Student: What surface does this minibinder cover on the bacterial transcriptional repressor NrdR?

The target is: MICLFCKYHDTDVVETRPCDDGISIRRRRQCSKCHKRFTTYERVEQVPLVVIKKDARRERFSREKLMSGILKAIEKTSVSLEQADAIADVVEIEMKQQETTEIPSKFVGEIVARELKNVDKIAYIRFASVFKRFCRRRGLRKRSSKIIINSQSHYATVRNIRKSFFR

The starting binder is: EEKEVKATVKLGVKPEELIEEFKKEYGDFFEDEEVKEILSSATVTETEDGDIEIIAKGDDEELNEAIMELFLNAAEELAEQ

Structure prediction before any mutation:
């Protein structure tokens, strides 16, 4: 590694220790030419994941946004926060295992639906109803004028899922 | 207490055609017997005017809305054919 002070092409490691609970390695380095010392940190390369929306917009992956969407889908169900967190972990693992860093939102939605199916069938149906409509050629467009809804029910949950995952 | 969500679809088709489209779109839902049973709580009938009436009934209002959304998605697929 190049010296920060004199730009000599090589420096020696004189001390190494783990830090950040083993996630990082702290190294003390010394230049062979000017003998000055400096510290470097080594971490696993964190390649940013990008979510590609259906309208081709590109959004940096956010675990917080993913968690918010999962929490909306499990509202009024028996699904715990620990289960929601585990679903988010599975999503991140599978995204990082892809050969690309640009991930379609459809792929994210497919994993969430699969994991919800194994946890709570009601949450699965609620999420999948929005997700399957999103994956159509028309996306989340307004319904046809041929469809008339005579409901006193409010679609708040469906709208919140749409905002969290697909908007 | 039992709640309901109701919709009328004006497509000029019979209820059986909507049910066939639903099964075509959502066949993976029918692989799970519990999900299949939940979905079977919905009724699809013909009105006096020849339209299709869809009713989702149950204790869970948000589940009823989700079930209705699935049928409305299938109706939109038929409308586009």
């Amino acid at each position: 590694m190049i010296c920060l002070f004199c730009k000599y092409h090589d420096t020696d490691v004189v001390e190494t220790r783990p830090c950040d609970d083993g996630i990082s390695i702290r190294r003390r380095r010394q230049c062979s030419k000017c003998h000055k010392r400096f510290t470097t940190y080594e971490r696993v390369e964190q390649v940013p994941l990008v979510v590609i929306k259906k309208d081709a917009r590109r959004e940096r992956f956010s675990r917080e946004k993913l968690m918010s969407g999962i929490l909306k889908a499990i509202e009024k169900t028996s699904v715990s926060l620990e289960q929601a967190d585990a679903i988010a972990d599975v999503v991140e693992i599978e995204m990082k295992q892809q050969e690309t860093t640009e991930i379609p939102s459809k792929f994210v939605g497919e994993i969430v639906a699969r994991e919800l199916k194994n946890v709570d069938k009601i949450a699965y149906i609620r999420f999948a109803s929005v997700f399957k409509r999103f994956c159509r050629r028309r996306g989340l467009r307004k319904r046809s004028s041929k469809i008339i809804i005579n409901s006193q029910s409010h679609y708040a949950t469906v709208r919140n899922i749409r905002k969290s995952f697909f908007r | 207490e039992e709640k309901e969500v109701k919709a009328t679809v004006k497509l000029g088709v019979k209820p059986e055609e909507l049910i066939e489209e639903f099964k075509k779109e959502y066949g993976d839902f029918f692989e799970d017997e519990e999900v299949k049973e939940i979905l079977s709580s919905a009724t699809v009938t013909e009105t006096e005017d020849g339209d299709i009436e869809i009713i989702a009934k149950g204790d869970d209002e948000e589940l009823n809305e989700a079930i209705m959304e699935l049928f409305l998605n299938a109706a939109e697929e038929l409308a586009e054919q």

Tutor: It covers a helical face where target I122, Y124 and I125 lie among lysines and arginines, plus the loop and strand that follow. Nothing is measured in a lab: all structures are computed, and each effect is judged from the predicted interface. Mutations are always in the binder, and residues numbered above 81 are always the target's.

Student: Binder K6 pairs backbones with target N150, loop D60 grazes I122, and in helix 3, L70 touches S129 and L72 touches R143, I147 and I149. What's the outcome of K to N at position 6, D to S at 60, L to F at 70 and L to K at 72?

Tutor: A large predicted reduction, so the start remains the current lead. No reliable pose emerges. Lysine may suit that greasy, positive patch poorly, but no mutation is isolated.

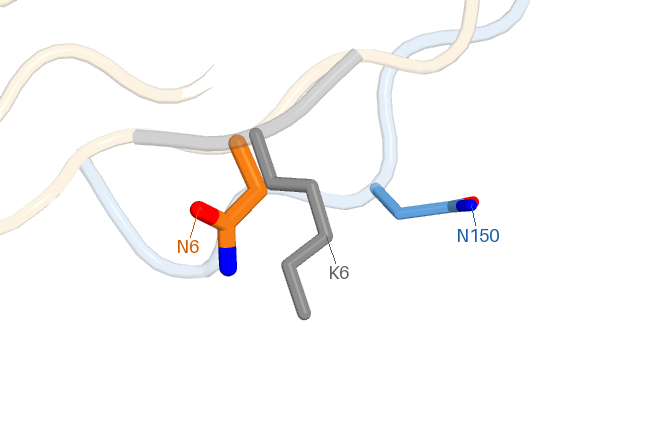
K to N at position 6, overlaid on the earlier pose near target N150, with the old side chain gray, the new orange and target residues blue. Throughout, dashed lines are the polar contacts of just the one model drawn; a bond that most other predictions lack is treated as absent in the text.

Student: Binder V5, in strand 1, grazes target S151 and S153. In helix 3, E62 salt-bridges target K76, E65 contacts S153 and H154, and A66 meets I125 and R126. Does combining V to L at position 5, E to H at 62, E to I at 65 and A to G at 66 strengthen, weaken or preserve binding?

Tutor: Weakens it, by this estimate. H62 touches target K76 without the salt bridge, while L5, I65 and G66 only brush the target. Lost charge pairing and glycine's helix-loosening tendency may contribute.

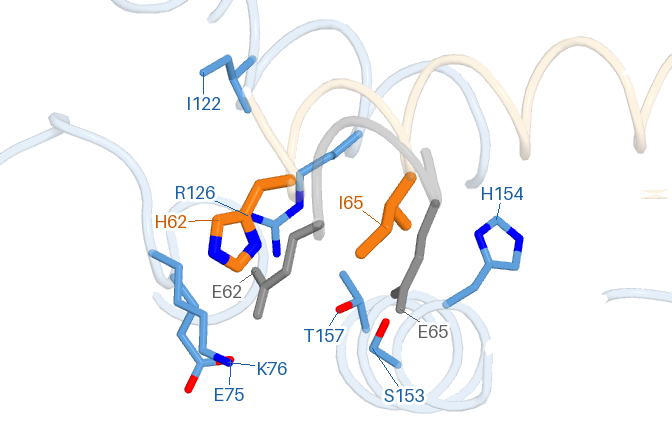
E to H at position 62 and E to I at 65, near target K76, R126, S153 and H154.

Student: Binder E25, in helix 1, salt-bridges target R136. Summarise the consequence of E to D at position 25.

Tutor: Essentially unaltered predicted binding. The shorter acid loses that bridge and just reaches K132. A new bridge from binder E80 to R141 may compensate.

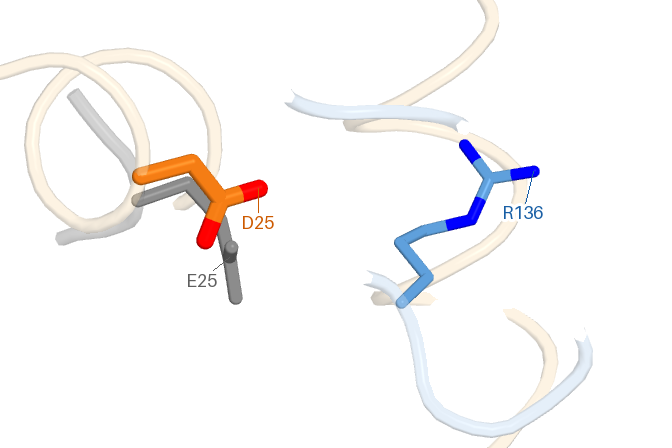
E to D at position 25, near target R136.

Student: Binder I38, in helix 2, touches target I125, E61 hydrogen-bonds to S153, A66 meets I125 and R126, and M68 has no stable partner. Is the variant with I to T at position 38, E to A at 61, A to S at 66 and M to F at 68 a downgrade?

Tutor: Yes, a predicted downgrade. T38 touches I122, S66 keeps R126, and neither A61 nor F68 engages the target. Polar replacements may cover I125 less well, though the blame cannot be divided.

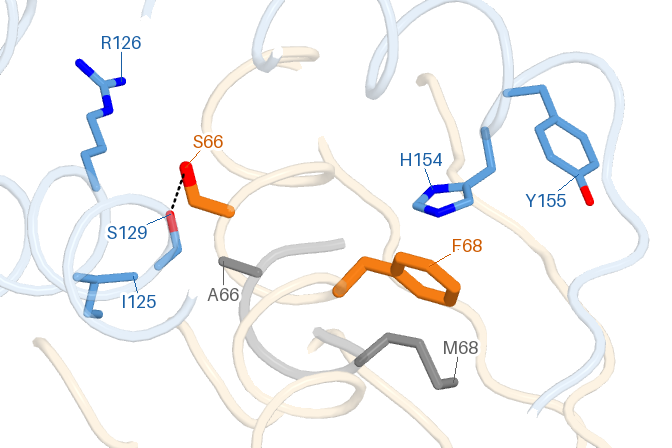
A to S at position 66 and M to F at 68, with target I125, R126 and Y155.

Student: In the binder's loops, L11 grazes target K146 and D32 salt-bridges K121. In helix 3, E76 bridges R133 and R143, and E80 bridges R138. What comes of L to Q at position 11, D to Y at 32, and E to Q at both 76 and 80?

Tutor: A large reduction in predicted binding, with no dependable pose. Removing several acids facing a positive surface is a plausible cause.

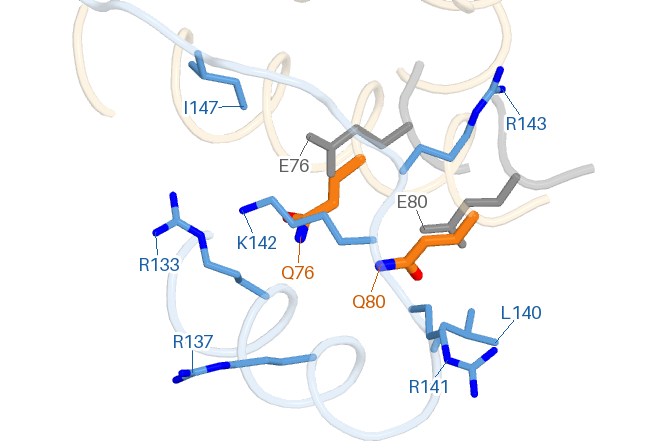
E to Q at positions 76 and 80, near target R133, R137 and R143.

Student: Binder K10 pairs backbones with target K146 and touches I148, while V35, in helix 2, rests against K121, Y124 and I125. D60 grazes I122, and A74 has no lasting contact. What's your estimate for K to Q at position 10, V to W at 35, D to L at 60 and A to D at 74?

Tutor: Much weaker binding, by this estimate. The placement is too uncertain for contacts to explain it. Tryptophan might crowd the interface, or aspartate might destabilise helix 3.

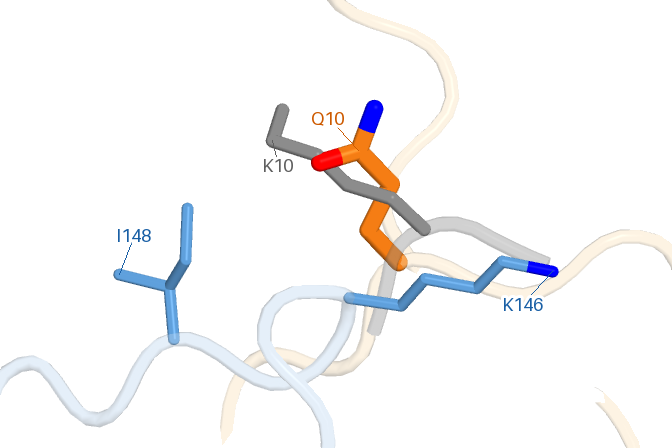
K to Q at position 10, overlaid on the earlier pose near target K146 and I148.

Student: Binder E69, in helix 3, touches target S129 and salt-bridges R143 and R162. Sum up E to I at position 69.

Tutor: Binding is predicted to stay about level. Isoleucine keeps S129 and adds V158, so nonpolar packing may offset the lost bridges.

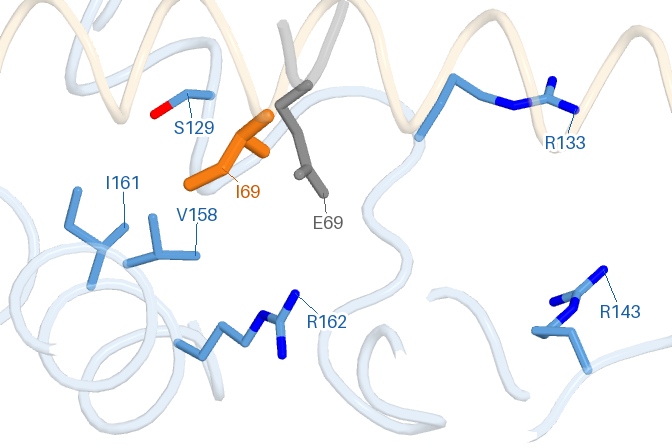
E to I at position 69, near target S129, R143, V158 and R162.

Student: Binder E65 touches target S153 and hydrogen-bonds to the H154 backbone. Is E to I at position 65, alone, a downgrade?

Tutor: No, essentially a lateral move in the prediction. The binder repositions, and I65 lies against Y155 and V158. This suggests that the earlier loss involving this mutation depends on its companions.

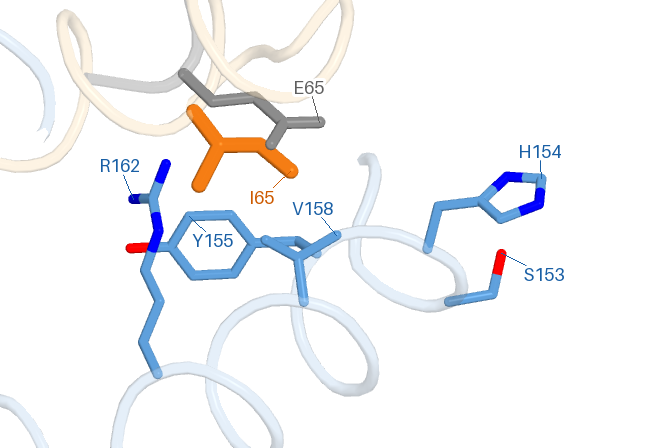
E to I at position 65, near target S153, H154, Y155 and V158.

Student: Binder K10, in strand 1, pairs with target K146 and touches I148. What's the outcome of K to D at position 10?

Tutor: No meaningful predicted shift. The I148 packing goes, binder E65 gains a hydrogen bond to S153, and the K146 pairing survives, probably because it needs only backbone atoms.

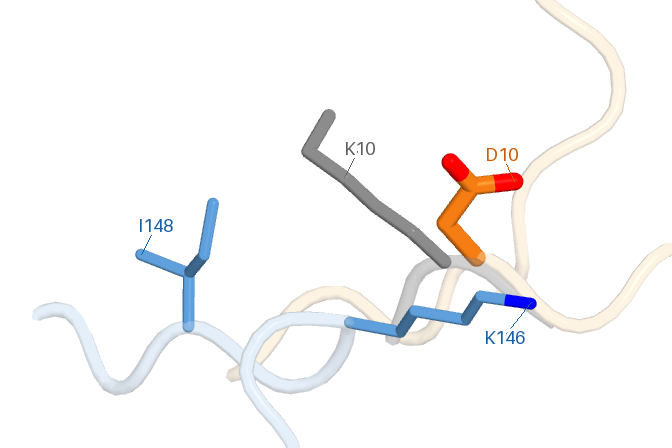
K to D at position 10, near target K146 and I148.

Student: Back at binder E65, beside target S153 and H154, does E to F at position 65 strengthen, weaken or preserve binding?

Tutor: Preserves it, by this estimate, so the start is still the current lead. The ring meets H154 and V158 while binder E61 loses its S153 hydrogen bond, perhaps an even trade.

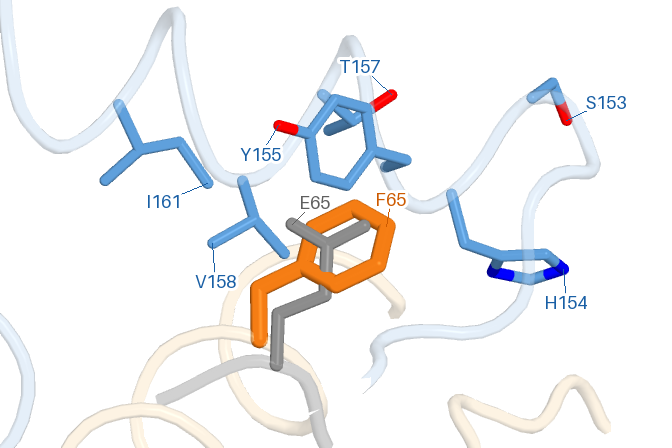
E to F at position 65, near target S153, H154 and V158.

Student: Binder V35 rests against target K121, Y124 and I125. Summarise the consequence of V to M at position 35.

Tutor: Greatly enhanced predicted binding, and this becomes the current lead. Oddly, M35 holds no consistent target contact. The pose moves, and neighbouring binder E34 gains a salt bridge to K117 plus packing and a hydrogen bond with Y124. The benefit may therefore be indirect, with the longer, flexible side chain helping helix 2 settle differently.

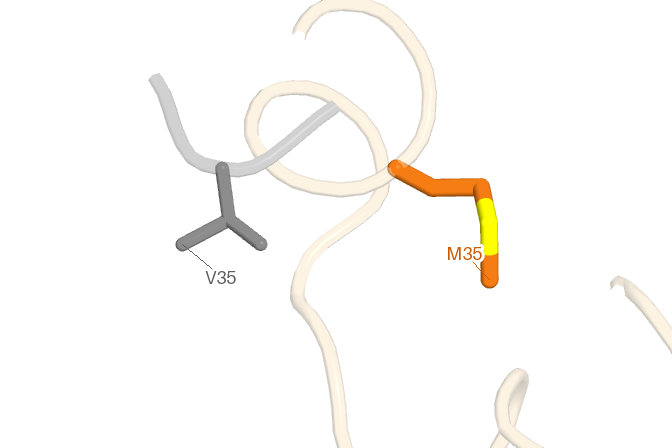
V to M at position 35, with the old binder overlaid on the new pose and no target residue near enough to draw.

Student: Now binder E4, in strand 1, touches target H154. In helix 3, L63 touches I122, A66 meets I125 and R126, and E77 salt-bridges R136. Is combining E to R at position 4, L to I at 63, A to F at 66 and E to L at 77 a downgrade?

Tutor: Yes, a large predicted downgrade, leaving no trustworthy pose. Phenylalanine may not fit alanine's space, and a bridging acid is gone, but neither cause is isolated.

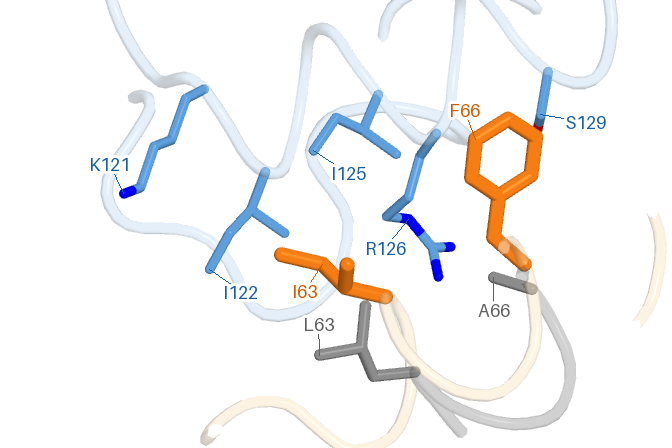
A to F at position 66 and L to I at 63, near target I122, I125 and R126.

Student: Binder E1 has no stable partner, K3 touches target Y155, E25 touches K132, and E69 salt-bridges R126. What's the outcome of E to M at position 1, K to L at 3, E to Y at 25 and E to W at 69?

Tutor: No meaningful shift is predicted, so the current lead stays. In an altered pose, Y25 lies along R133, R136 and R137, while W69 hydrogen-bonds to S129 and meets V158 and I161. M1 and L3 stay unengaged, and binder Y26 and F29 lose some packing, so gains and losses may cancel.

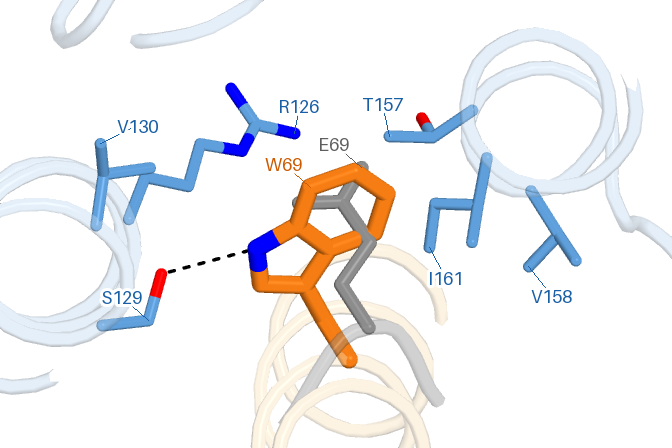
E to W at position 69, near target R126, S129, V158 and I161.

Student: Binder F29, in helix 1, nestles among target A113, Y124, F127, A128 and F131, and E34 holds K117 and Y124. T8 grazes the target strand, and E80 grazes K142 and R143. What's your estimate for T to V at position 8, F to K at 29, E to Y at 34 and E to Q at 80?

Tutor: It greatly weakens binding, by this estimate. The pose changes, V8 pairs with N150, Y34 packs without the salt bridge, and Q80 is unengaged. K29 makes only a backbone hydrogen bond to Y124. Putting a charge at that hydrophobic patch is a likely contributor.

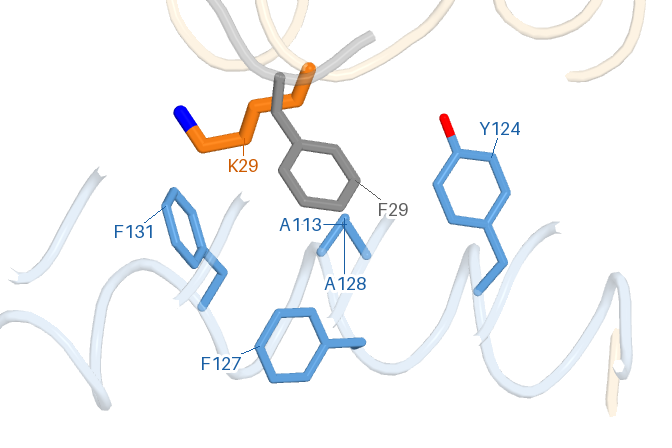
F to K at position 29, near target A113, Y124, F127, A128 and F131.

Student: Binder F29 occupies that patch, V5 grazes target Q152 and S153, E25 touches K132, and D60 grazes I122. Sum up V to Y at position 5, E to D at 25, F to M at 29 and D to E at 60.

Tutor: Enhanced predicted binding, making this the current lead. The binder resettles with Y5 against S153 and M29 against Y124, A128 and K132. D25 salt-bridges R136 and R137, and the longer E60 bridges K121. Added charge pairing with position 29 still hydrophobic may explain it, but no single mutation earns the credit, and D25 alone is neutral in the starting design.

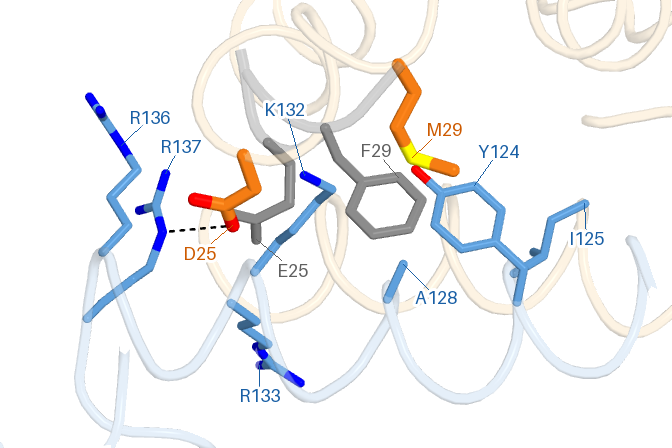
F to M at position 29 and E to D at 25, near target Y124, K132, R136 and R137.

Student: Binder L63 now rests on target K121 and I122. Is L to T at position 63 a downgrade?

Tutor: Yes, a large predicted downgrade. T63 retains only I122, the binder moves, and its strand pairing rearranges. Leucine's longer nonpolar side chain probably helps seat helix 3.

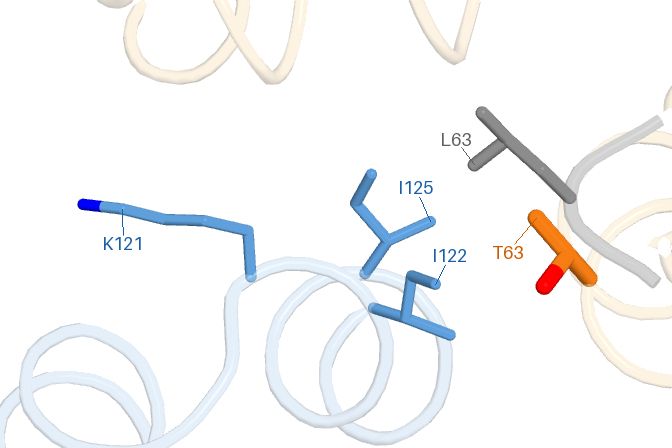
L to T at position 63, near target K121, I122 and I125.

Student: Binder E65 now only brushes target S153. What's the outcome of E to Q at position 65?

Tutor: A large predicted reduction. Q65 has no lasting contact, and in the changed pose binder K6 and T8 lose their backbone bonds to Q152 and N150. The local contacts don't explain this. Since isoleucine and phenylalanine are tolerated in the starting design, the sensitivity may be specific to this lead.

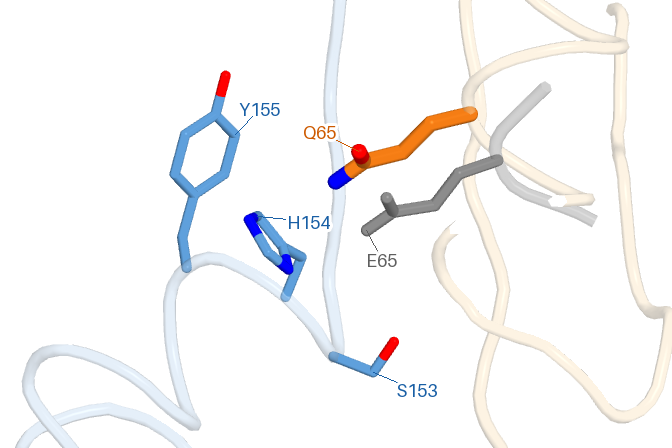
E to Q at position 65, near target S153, H154 and Y155.

Student: Binder L72 lies against target R143 and I149. Does L to N at position 72 strengthen, weaken or preserve binding?

Tutor: Weakens it greatly, by this estimate. N72 merely skims R133 and I147, the binder shifts, and the same strand bonds disappear. A small polar amide probably cannot replace leucine's hydrophobic support beside the target strand.

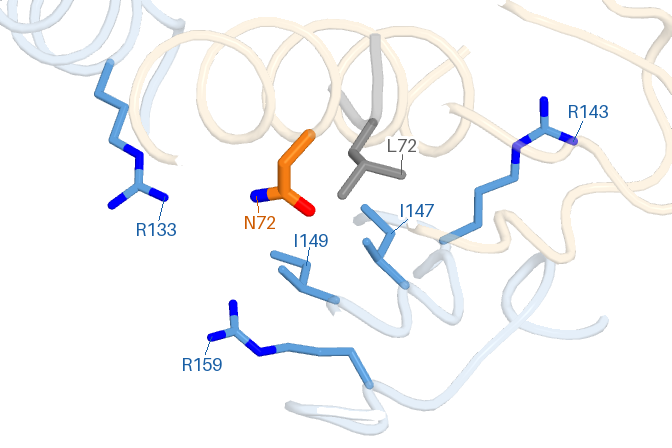
L to N at position 72, near target R133, R143, I147 and I149.

Student: Which design is best overall?

Tutor: The one carrying V to M at position 35 together with V to Y at 5, E to D at 25, F to M at 29 and D to E at 60. It is predicted to bind far better than the start, with a confidently modelled interface.

Its sequence is: EEKEYKATVKLGVKPEELIEEFKKDYGDMFEDEEMKEILSSATVTETEDGDIEIIAKGDEEELNEAIMELFLNAAEELAEQ

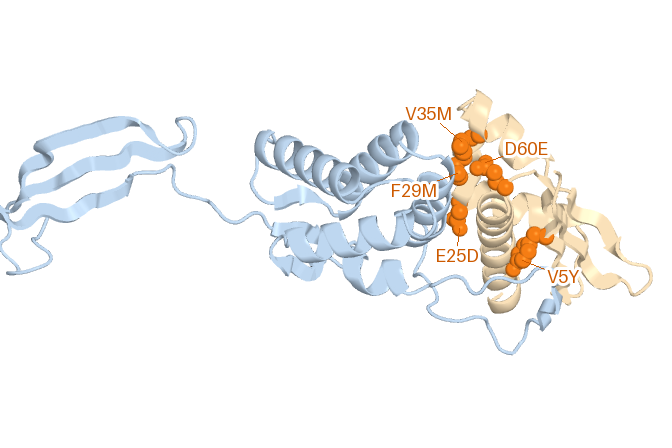
The final complex, with the target pale blue, the binder pale orange and side chains that differ from the start as orange spheres.

Student: So what does this target want from a binder?

Tutor: The predictions favor a hydrophobic centre, with binder M29, M35, L63, A66 and L70 covering the target helix around I122, Y124, I125 and A128, and L72 against R143 and I149. Single mutations support methionine at 35 and leucine at 63 and 72. The case for a nonpolar residue at 29 and alanine at 66 rests only on combined mutations.

Around that centre, they favor acids facing the target's positive residues: binder D25 with R136 and R137, D32 with K117, E60 with K121, E76 with R133 and R143, and E77 with R133 and R137. Binder positions 6, 8 and 10 add backbone pairing with target Q152, N150 and I148, which calls for an intact strand.

They disfavor small polar replacements for leucines 63 and 72, glutamine at 65 in this design and, less certainly, removing several acids together. Swapping polar contacts for nonpolar ones at 65 or 69 brings no predicted gain. Because one mutation can move the whole binder, a position's tolerance in one design may not carry over to the next.